# Designing a nanobody against a Cellvibrionaceae monooxygenase family protein

Our target is an antibiotic biosynthesis monooxygenase family protein from Cellvibrionaceae.

Target sequence: MIHVLIERELADGMVSTYEQLLKGALRRSFVVSGFIAGEAYSDIDNPHKRILWCKWRSLEDWQRWFHSEERDSLLRQMRPMLIGNEKITVLEH

Starting nanobody, numbered sequentially rather than by an antibody scheme: QVQLVESGGGSVQAGGSLRLSCAASGNTSRLYRMGWFRQGPGKEREGVASIEISDGTTYYTDSVKGRFTISQDNAKNTIYLQMNSLKPEDTAMYFCAGTRPYVNNYLSKIFFKYWGRGTQVTVSS

Here is the predicted structure of the unmutated complex.
């Protein structure tokens, strides 16, 4: 089992749009092989800083999703909502 | 799909130089980053250098800074690794790698999808 922490910073005016896109993506993720759970957080001091915490059964399952065309399409939609690049940390026990 | 083919490996004495090449073919229009990884005997594959295709920004692992230079020729879909002042510790199989996702994890192998077969570099003392 692995955990994936994804940090993103939202551009001004994009909070509602980002939250709608993310809710849809998380709902669809339950059919992705190896996905276990995802939870979204905001930084208390900076509401435009967002953190997505995901659980995956294995690194291989997450890598398959990470490199998938579905994720690529999702990130192309998300890109205009973000300042800079997302930061991804992959954790194991 | 993307195919990566390395060339330019070989044997050289310590202090020498080699230039590696990696030609990318197939659906290359969406590659965000390409780079070089290496794997010594009994070791994990480690990142050496990478380059962002869109703007040429480069990153290096600390042990090669000042000695190795990554570059690109976008007209040929090719990246290069100029390796100067080679040390025996640089002996490894060198792999070209590429990835489409736009992330700031520049040298971590887990974010790279496309891999070449590798080219051997051997540095004798």
């Amino acid at each position: 089992m692995i955990h994936v922490l994804i940090e993103r910073e939202l551009a001004d005016g994009m909070v509602s749009t980002y939250e709608q896109l993310l809710k849809g993506a998380l709902r669809r993720s339950f059919v992705v092989s190896g996905f276990i759970a995802g939870e979204a957080y905001s930084d208390i001091d900076n509401p435009h800083k967002r953190i997505l915490w995901c659980k995956w059964r294995s690194l291989e399952d997450w890598q398959r999703w990470f490199h998938s065309e579905e994720r690529d399409s999702l990130l192309r939609q998300m890109r205009p909502m973000l300042i800079g690049n997302e930061k991804i940390t992959v954790l194991e026990h | 799909q993307v195919q990566l083919v390395e060339s330019g490996g070989g044997s050289v004495q310590a202090g020498g130089s080699l230039r590696l090449s990696c030609a990318a073919s197939g659906n290359t229009s969406r590659l965000y980053r390409m780079g070089w990884f290496r794997q010594g005997p009994g070791k994990e594959r480690e990142g050496v250098a990478s380059i962002e295709i869109s703007d040429g920004t480069t990153y290096y692992t600390d042990s090669v800074k000042g000695r190795f230079t990554i570059s690109q020729d976008n007209a040929k879909n090719t990246i290069y690794l100029q390796m100067n002042s080679l040390k025996p510790e640089d002996t490894a199989m060198y792999f070209c790698a590429g990835t489409r996702p736009y992330v700031n994890n520049y040298l971590s192998k887990i974010f790279f999808k496309y891999w070449g077969r590798g080219t051997q570099v051997t540095v004798s003392s």

Every structure and outcome here is a computational prediction, and none comes from an assay.

## Design 1: P101Y

We begin in the binder's CDR3 loop with P101Y, and the predicted consequence for complex formation is a loss. The proline rests against target F66, whereas with tyrosine the nanobody has no reliable placement on the target. Perhaps tyrosine fits poorly here or reshapes the loop. The starting design remains the current lead.

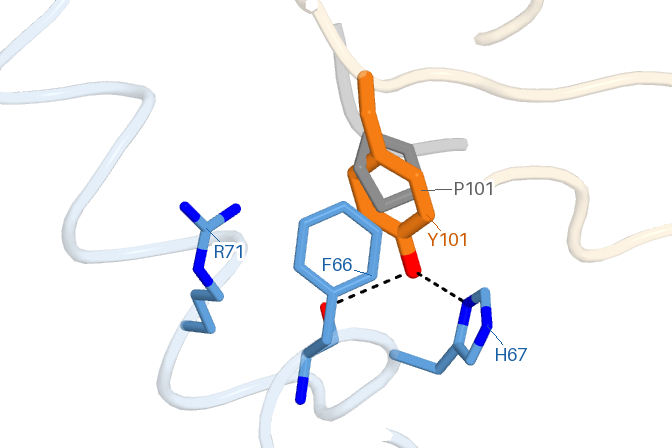
P101Y near target F66, H67 and R71, with the old side chain gray, the new one orange and target residues blue. Throughout, dashed lines are the polar contacts of just the one model drawn; the text counts only contacts that most of the models share.

## Design 2: P101G/F111H

The P101G/F111H variant's predicted grip is looser than before. In the current lead, both CDR3 residues touch target F66, and binder F111 also meets target W62 and I88. No convincing complex emerges for the variant. Glycine adds flexibility and histidine brings polarity to a hydrophobic patch, so either could be responsible.

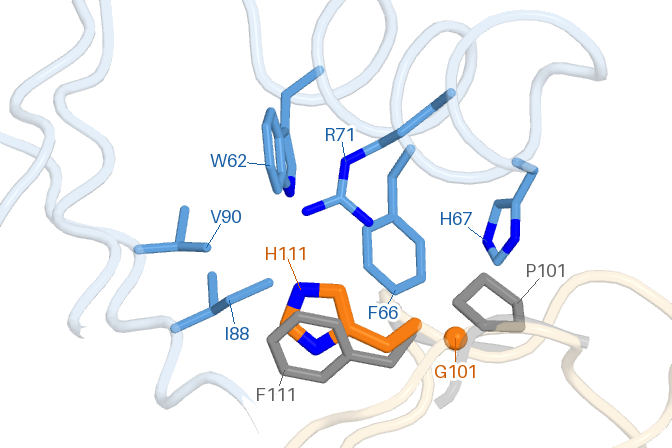
P101G/F111H beside target W62, F66, I88 and V90.

## Design 3: R30D/N105V

With R30D/N105V, computed affinity falls below the current lead's. Binder R30, in CDR1, forms a salt bridge with target D72, though it also sits near the positive target R76. Binder N105 hydrogen-bonds to the backbone of target I88. Aspartate could repel D72, and valine's side chain cannot hydrogen-bond, but we have no dependable structure to check either idea.

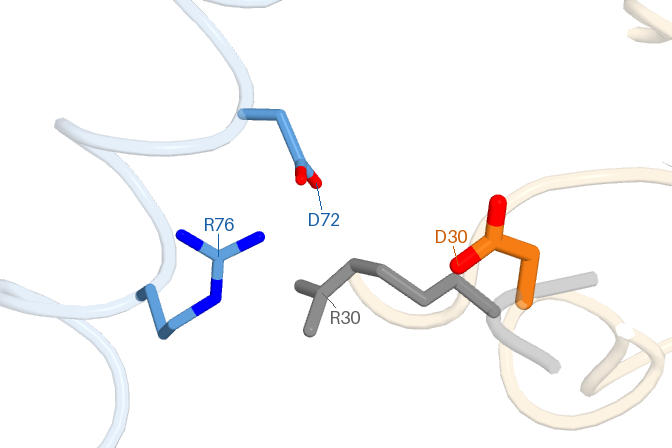
R30D with target D72 and R76.

## Design 4: P101F/Y102H

Under P101F/Y102H, predicted binding is about the same. The phenylalanine keeps target F66 and reaches H67 and D72. Where tyrosine lay against target R79 and N85, histidine hydrogen-bonds to R79 and pairs backbones with target E86. Binder N104 also gains a hydrogen bond to target N85. So position 101 can hold a large ring in this setting, yet the added contacts bring no net benefit, and we keep neither mutation.

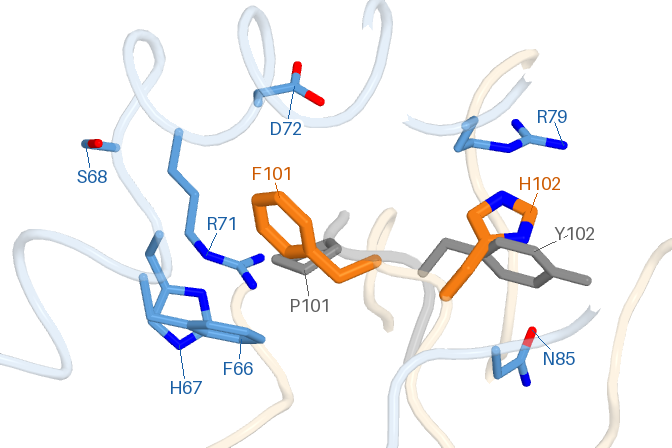
P101F/Y102H among target F66, H67, D72, R79 and N85.

## Design 5: P101Y/K113A

For P101Y/K113A, the modelled effect on complex formation is a loss. Binder K113 lies against target H67 and hydrogen-bonds to its backbone, a bond that alanine's side chain cannot supply. The variant's placement is uncertain, and since P101Y is unfavorable alone, we cannot say what K113A contributes.

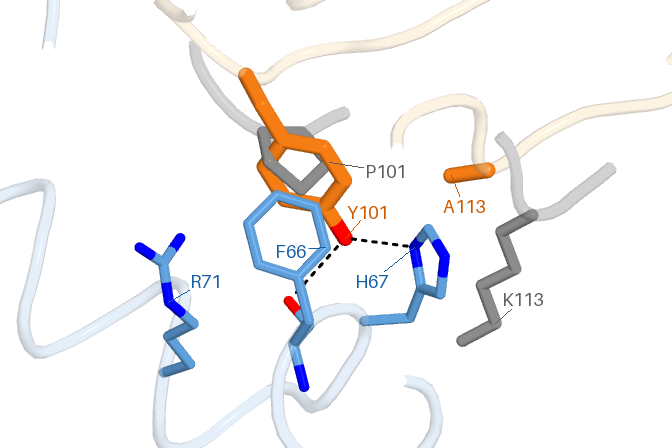
P101Y/K113A near target F66, H67 and R71.

## Design 6: V103A

The V103A variant's expected grip is about as tight as before. Valine nestles against target F66, E86 and I88, while alanine only grazes E86. Those side-chain contacts apparently contribute little here. We stay with the starting design.

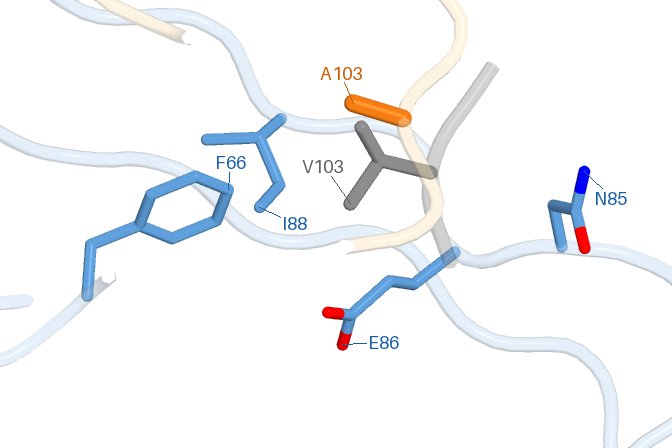
V103A beside target F66, N85, E86 and I88.

## Design 7: Y102Q

With Y102Q, predicted affinity improves greatly over the current lead. Tyrosine leans on target R79 and N85; glutamine stays against R79 and adds a hydrogen bond to it. An amide oxygen is a natural partner for arginine, which may explain the gain, even as binder K113 loses its hydrogen bond to target H67. This becomes the current lead.

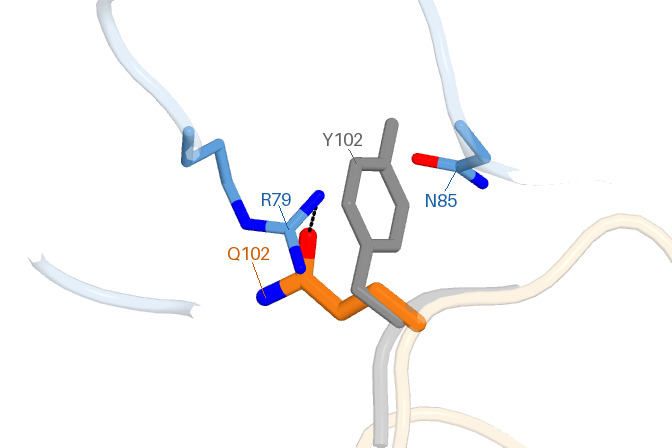
Y102Q with target R79 and N85.

## Design 8: R100A

Under R100A, modelled binding is far worse. In the current lead, this CDR3 arginine forms a salt bridge with target E69 and a hydrogen bond to the backbone of target H67. Alanine makes no lasting contact.

Notice how the effect spreads: binder Q102 lets go of target R79, and binder Y32 loses its hydrogen bond to target N85, although binder K113 regains its bond to H67. The arginine seems to steady this arrangement, and it stays.

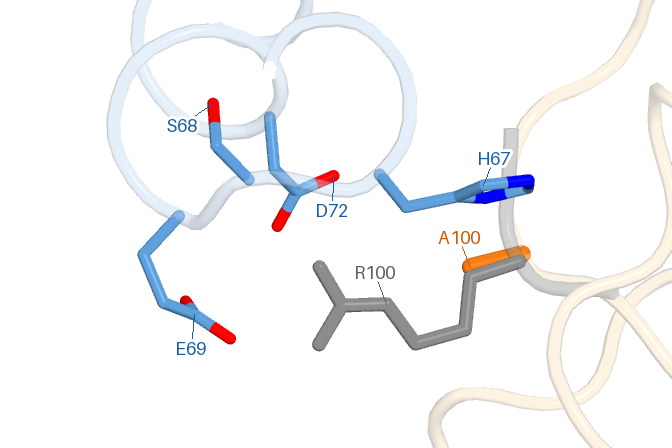
R100A near target H67, S68, E69 and D72.

## Design 9: Q102Y/V103T

Q102Y/V103T brings a predicted loss in complex formation. Tyrosine returns to target R79 and N85 without glutamine's hydrogen bond. Threonine trades valine's contacts with target F66 and I88 for a hydrogen bond to the backbone of target E86. Design 7 makes the reversal at 102 a plausible cause, but threonine's share is unknown.

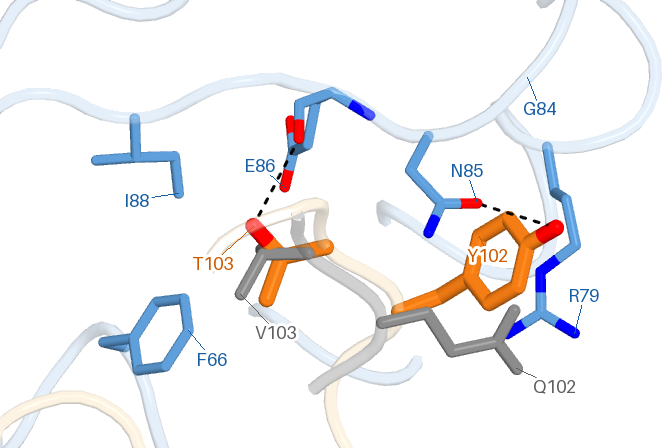
Q102Y/V103T among target F66, R79, N85, E86 and I88.

## Design 10: Y32R/N104H

The Y32R/N104H variant's computed grip is tighter than before. In CDR1, position 32 exchanges a hydrogen bond to target N85 for a salt bridge with target D72, despite the like charge of target R76 nearby. In CDR3, histidine keeps the backbone pairing with target E86 and adds contact with target K87.

Meanwhile, binder R100 picks up target D72 and the S68 backbone, and binder Q102 loses its hold on target R79. Better charge pairing around D72 may help, though we cannot separate the two mutations. Both join the current lead.

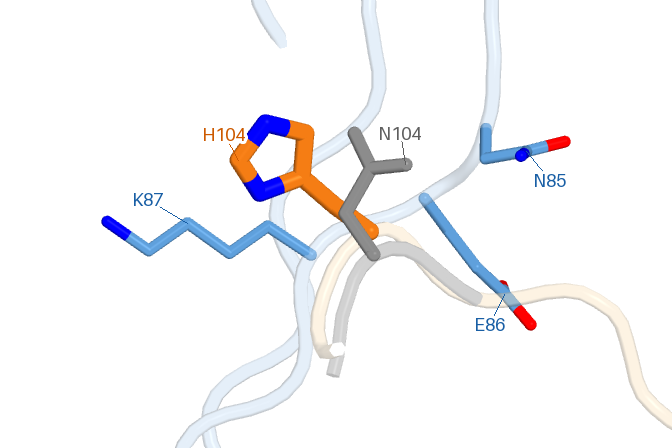
N104H beside target N85, E86 and K87.

## Design 11: Q102Y

With Q102Y, predicted affinity stays about level with the current lead. Glutamine now only brushes target R79 and N85. Tyrosine settles against R79, while binder R100 loses its hydrogen bonds to the target backbone at H67 and S68, and its close fit against D72. Glutamine's earlier advantage seems to have gone with its hydrogen bond. The current lead keeps Q102.

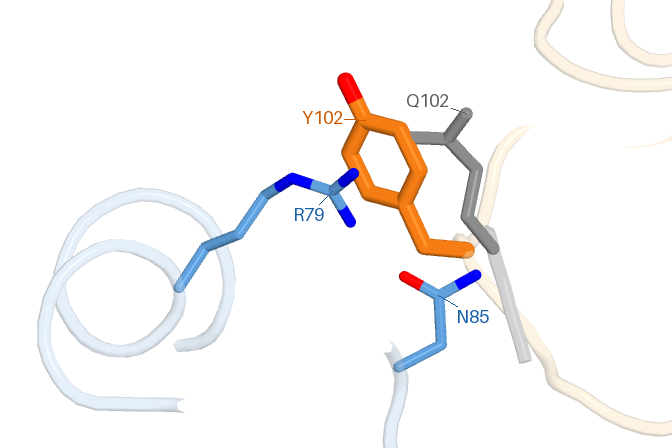
Q102Y with target R79 and N85.

## Design 12: R33G/Q102Y

Under R33G/Q102Y, predicted binding is far better. Binder R33, in CDR1, only skims target N85, and glycine makes no stable contact. But look at the neighbors: binder Y102 now lies against target R79 and N85, and both E52 in the binder's CDR2 and the backbone of binder V103 gain hydrogen bonds to N85. Binder R100 gives up its bonds to target H67, S68 and E69.

Because Q102Y alone changes little, the comparison points to R33G, at least alongside tyrosine. Removing a long side chain may let other groups close around N85. We carry both mutations forward.

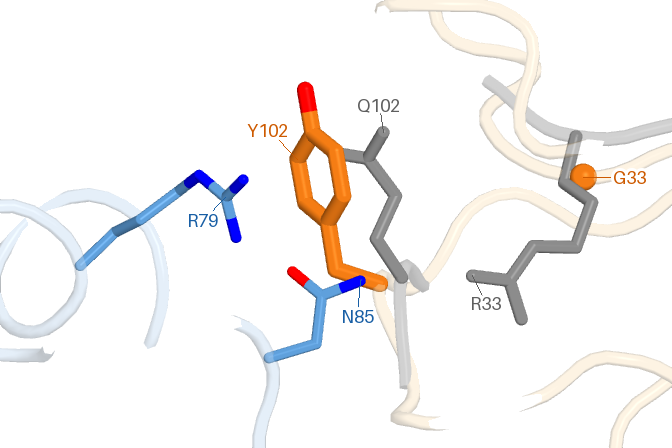
R33G/Q102Y near target R79 and N85.

## Design 13: R32Y/F111Y

For R32Y/F111Y, the computed consequence for complex formation is a large loss. Tyrosine at 32 cannot form arginine's salt bridge with target D72, and tyrosine at 111 would bring a hydroxyl to the patch of target W62, F66 and I88. Either might hurt, and no trustworthy complex emerges to tell us more.

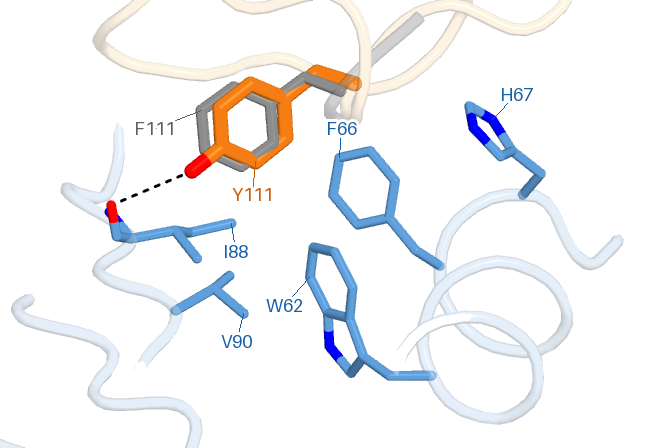
F111Y among target W62, F66, H67, I88 and V90.

## Design 14: P101Y/V103S

The P101Y/V103S variant's predicted grip is far looser than before. Proline and valine cover target F66 and I88 respectively, whereas the variant finds no well-defined position. Serine offers less hydrophobic surface, but P101Y is already unfavorable by itself and could account for the result.

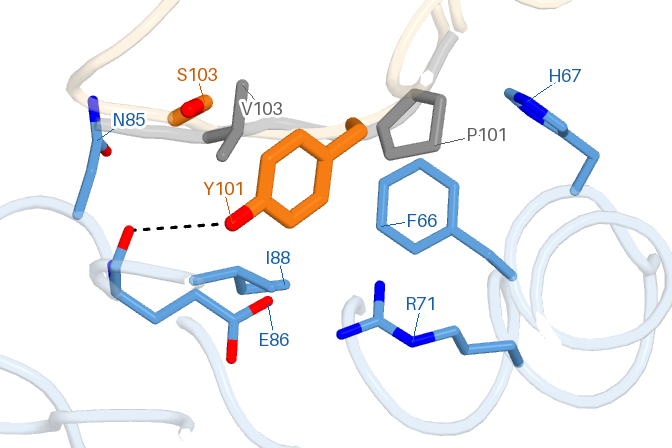
P101Y/V103S beside target F66, N85, E86 and I88.

## Design 15: K113T

With K113T, modelled affinity drops far below the current lead's. Both lysine and threonine sit against target H67 from this CDR3 position, so the contacts do not explain the drop. Lysine stays.

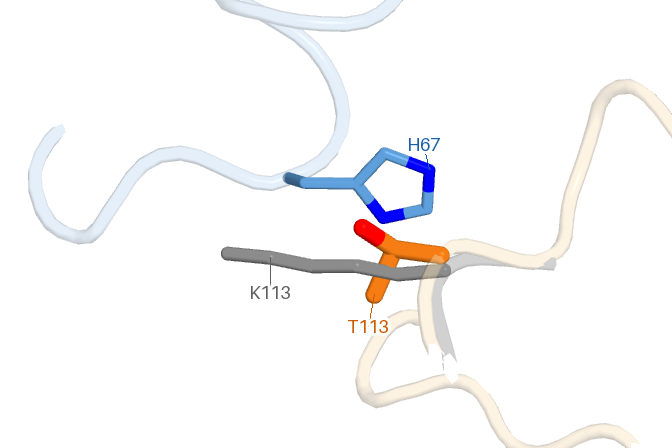
K113T with target H67.

## Design 16: P101Y/H104N

Under P101Y/H104N, expected binding is far worse. In the current lead, proline meets target F66, while histidine rests on target K87 and pairs backbones with target E86. The variant cannot be placed with confidence, and with P101Y present, we cannot assign a cost to losing histidine.

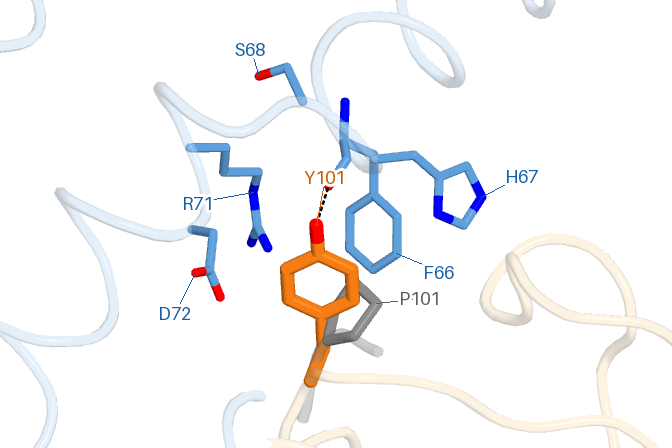
P101Y near target F66, H67, S68, R71 and D72.

## What this target wants from a binder

Our best overall is design 12, with a confidently modelled interface and far better predicted binding than the start. It carries Y32R/R33G/N104H, position 102 having returned to tyrosine.

Final sequence: QVQLVESGGGSVQAGGSLRLSCAASGNTSRLRGMGWFRQGPGKEREGVASIEISDGTTYYTDSVKGRFTISQDNAKNTIYLQMNSLKPEDTAMYFCAGTRPYVHNYLSKIFFKYWGRGTQVTVSS

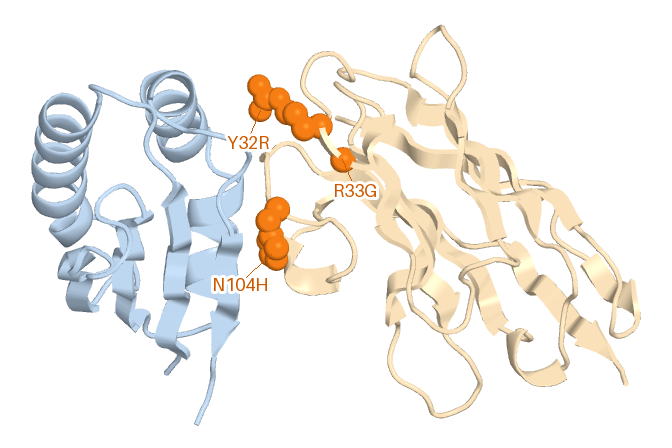
The whole final complex, with the target pale blue, the binder pale orange and side chains that differ from the start as orange spheres.

The predictions favor a hydrophobic center supplied by CDR3: binder P101 on target F66, F111 on target W62, F66 and I88, and I110 on target V90. Binder V103 also touches I88, though alanine serves about as well in the starting design.

Around that center, they favor arginines at binder positions 30 and 32 facing target D72, with R30 also reaching target E69. They favor glycine at binder position 33, which seems to leave room for binder E52, Y102 and V103 around target N85. Binder H104 on target K87 and K113 on target H67 complete the rim. Context matters elsewhere: glutamine beats tyrosine at 102 when it hydrogen-bonds to target R79, and binder R100 is important in that arrangement, although its contacts later fade.

Finally, the predictions argue against tyrosine at binder position 101 and threonine at 113. They also suggest caution with aspartate at 30 and more polar rings at 111, though we see those only in combination with other mutations.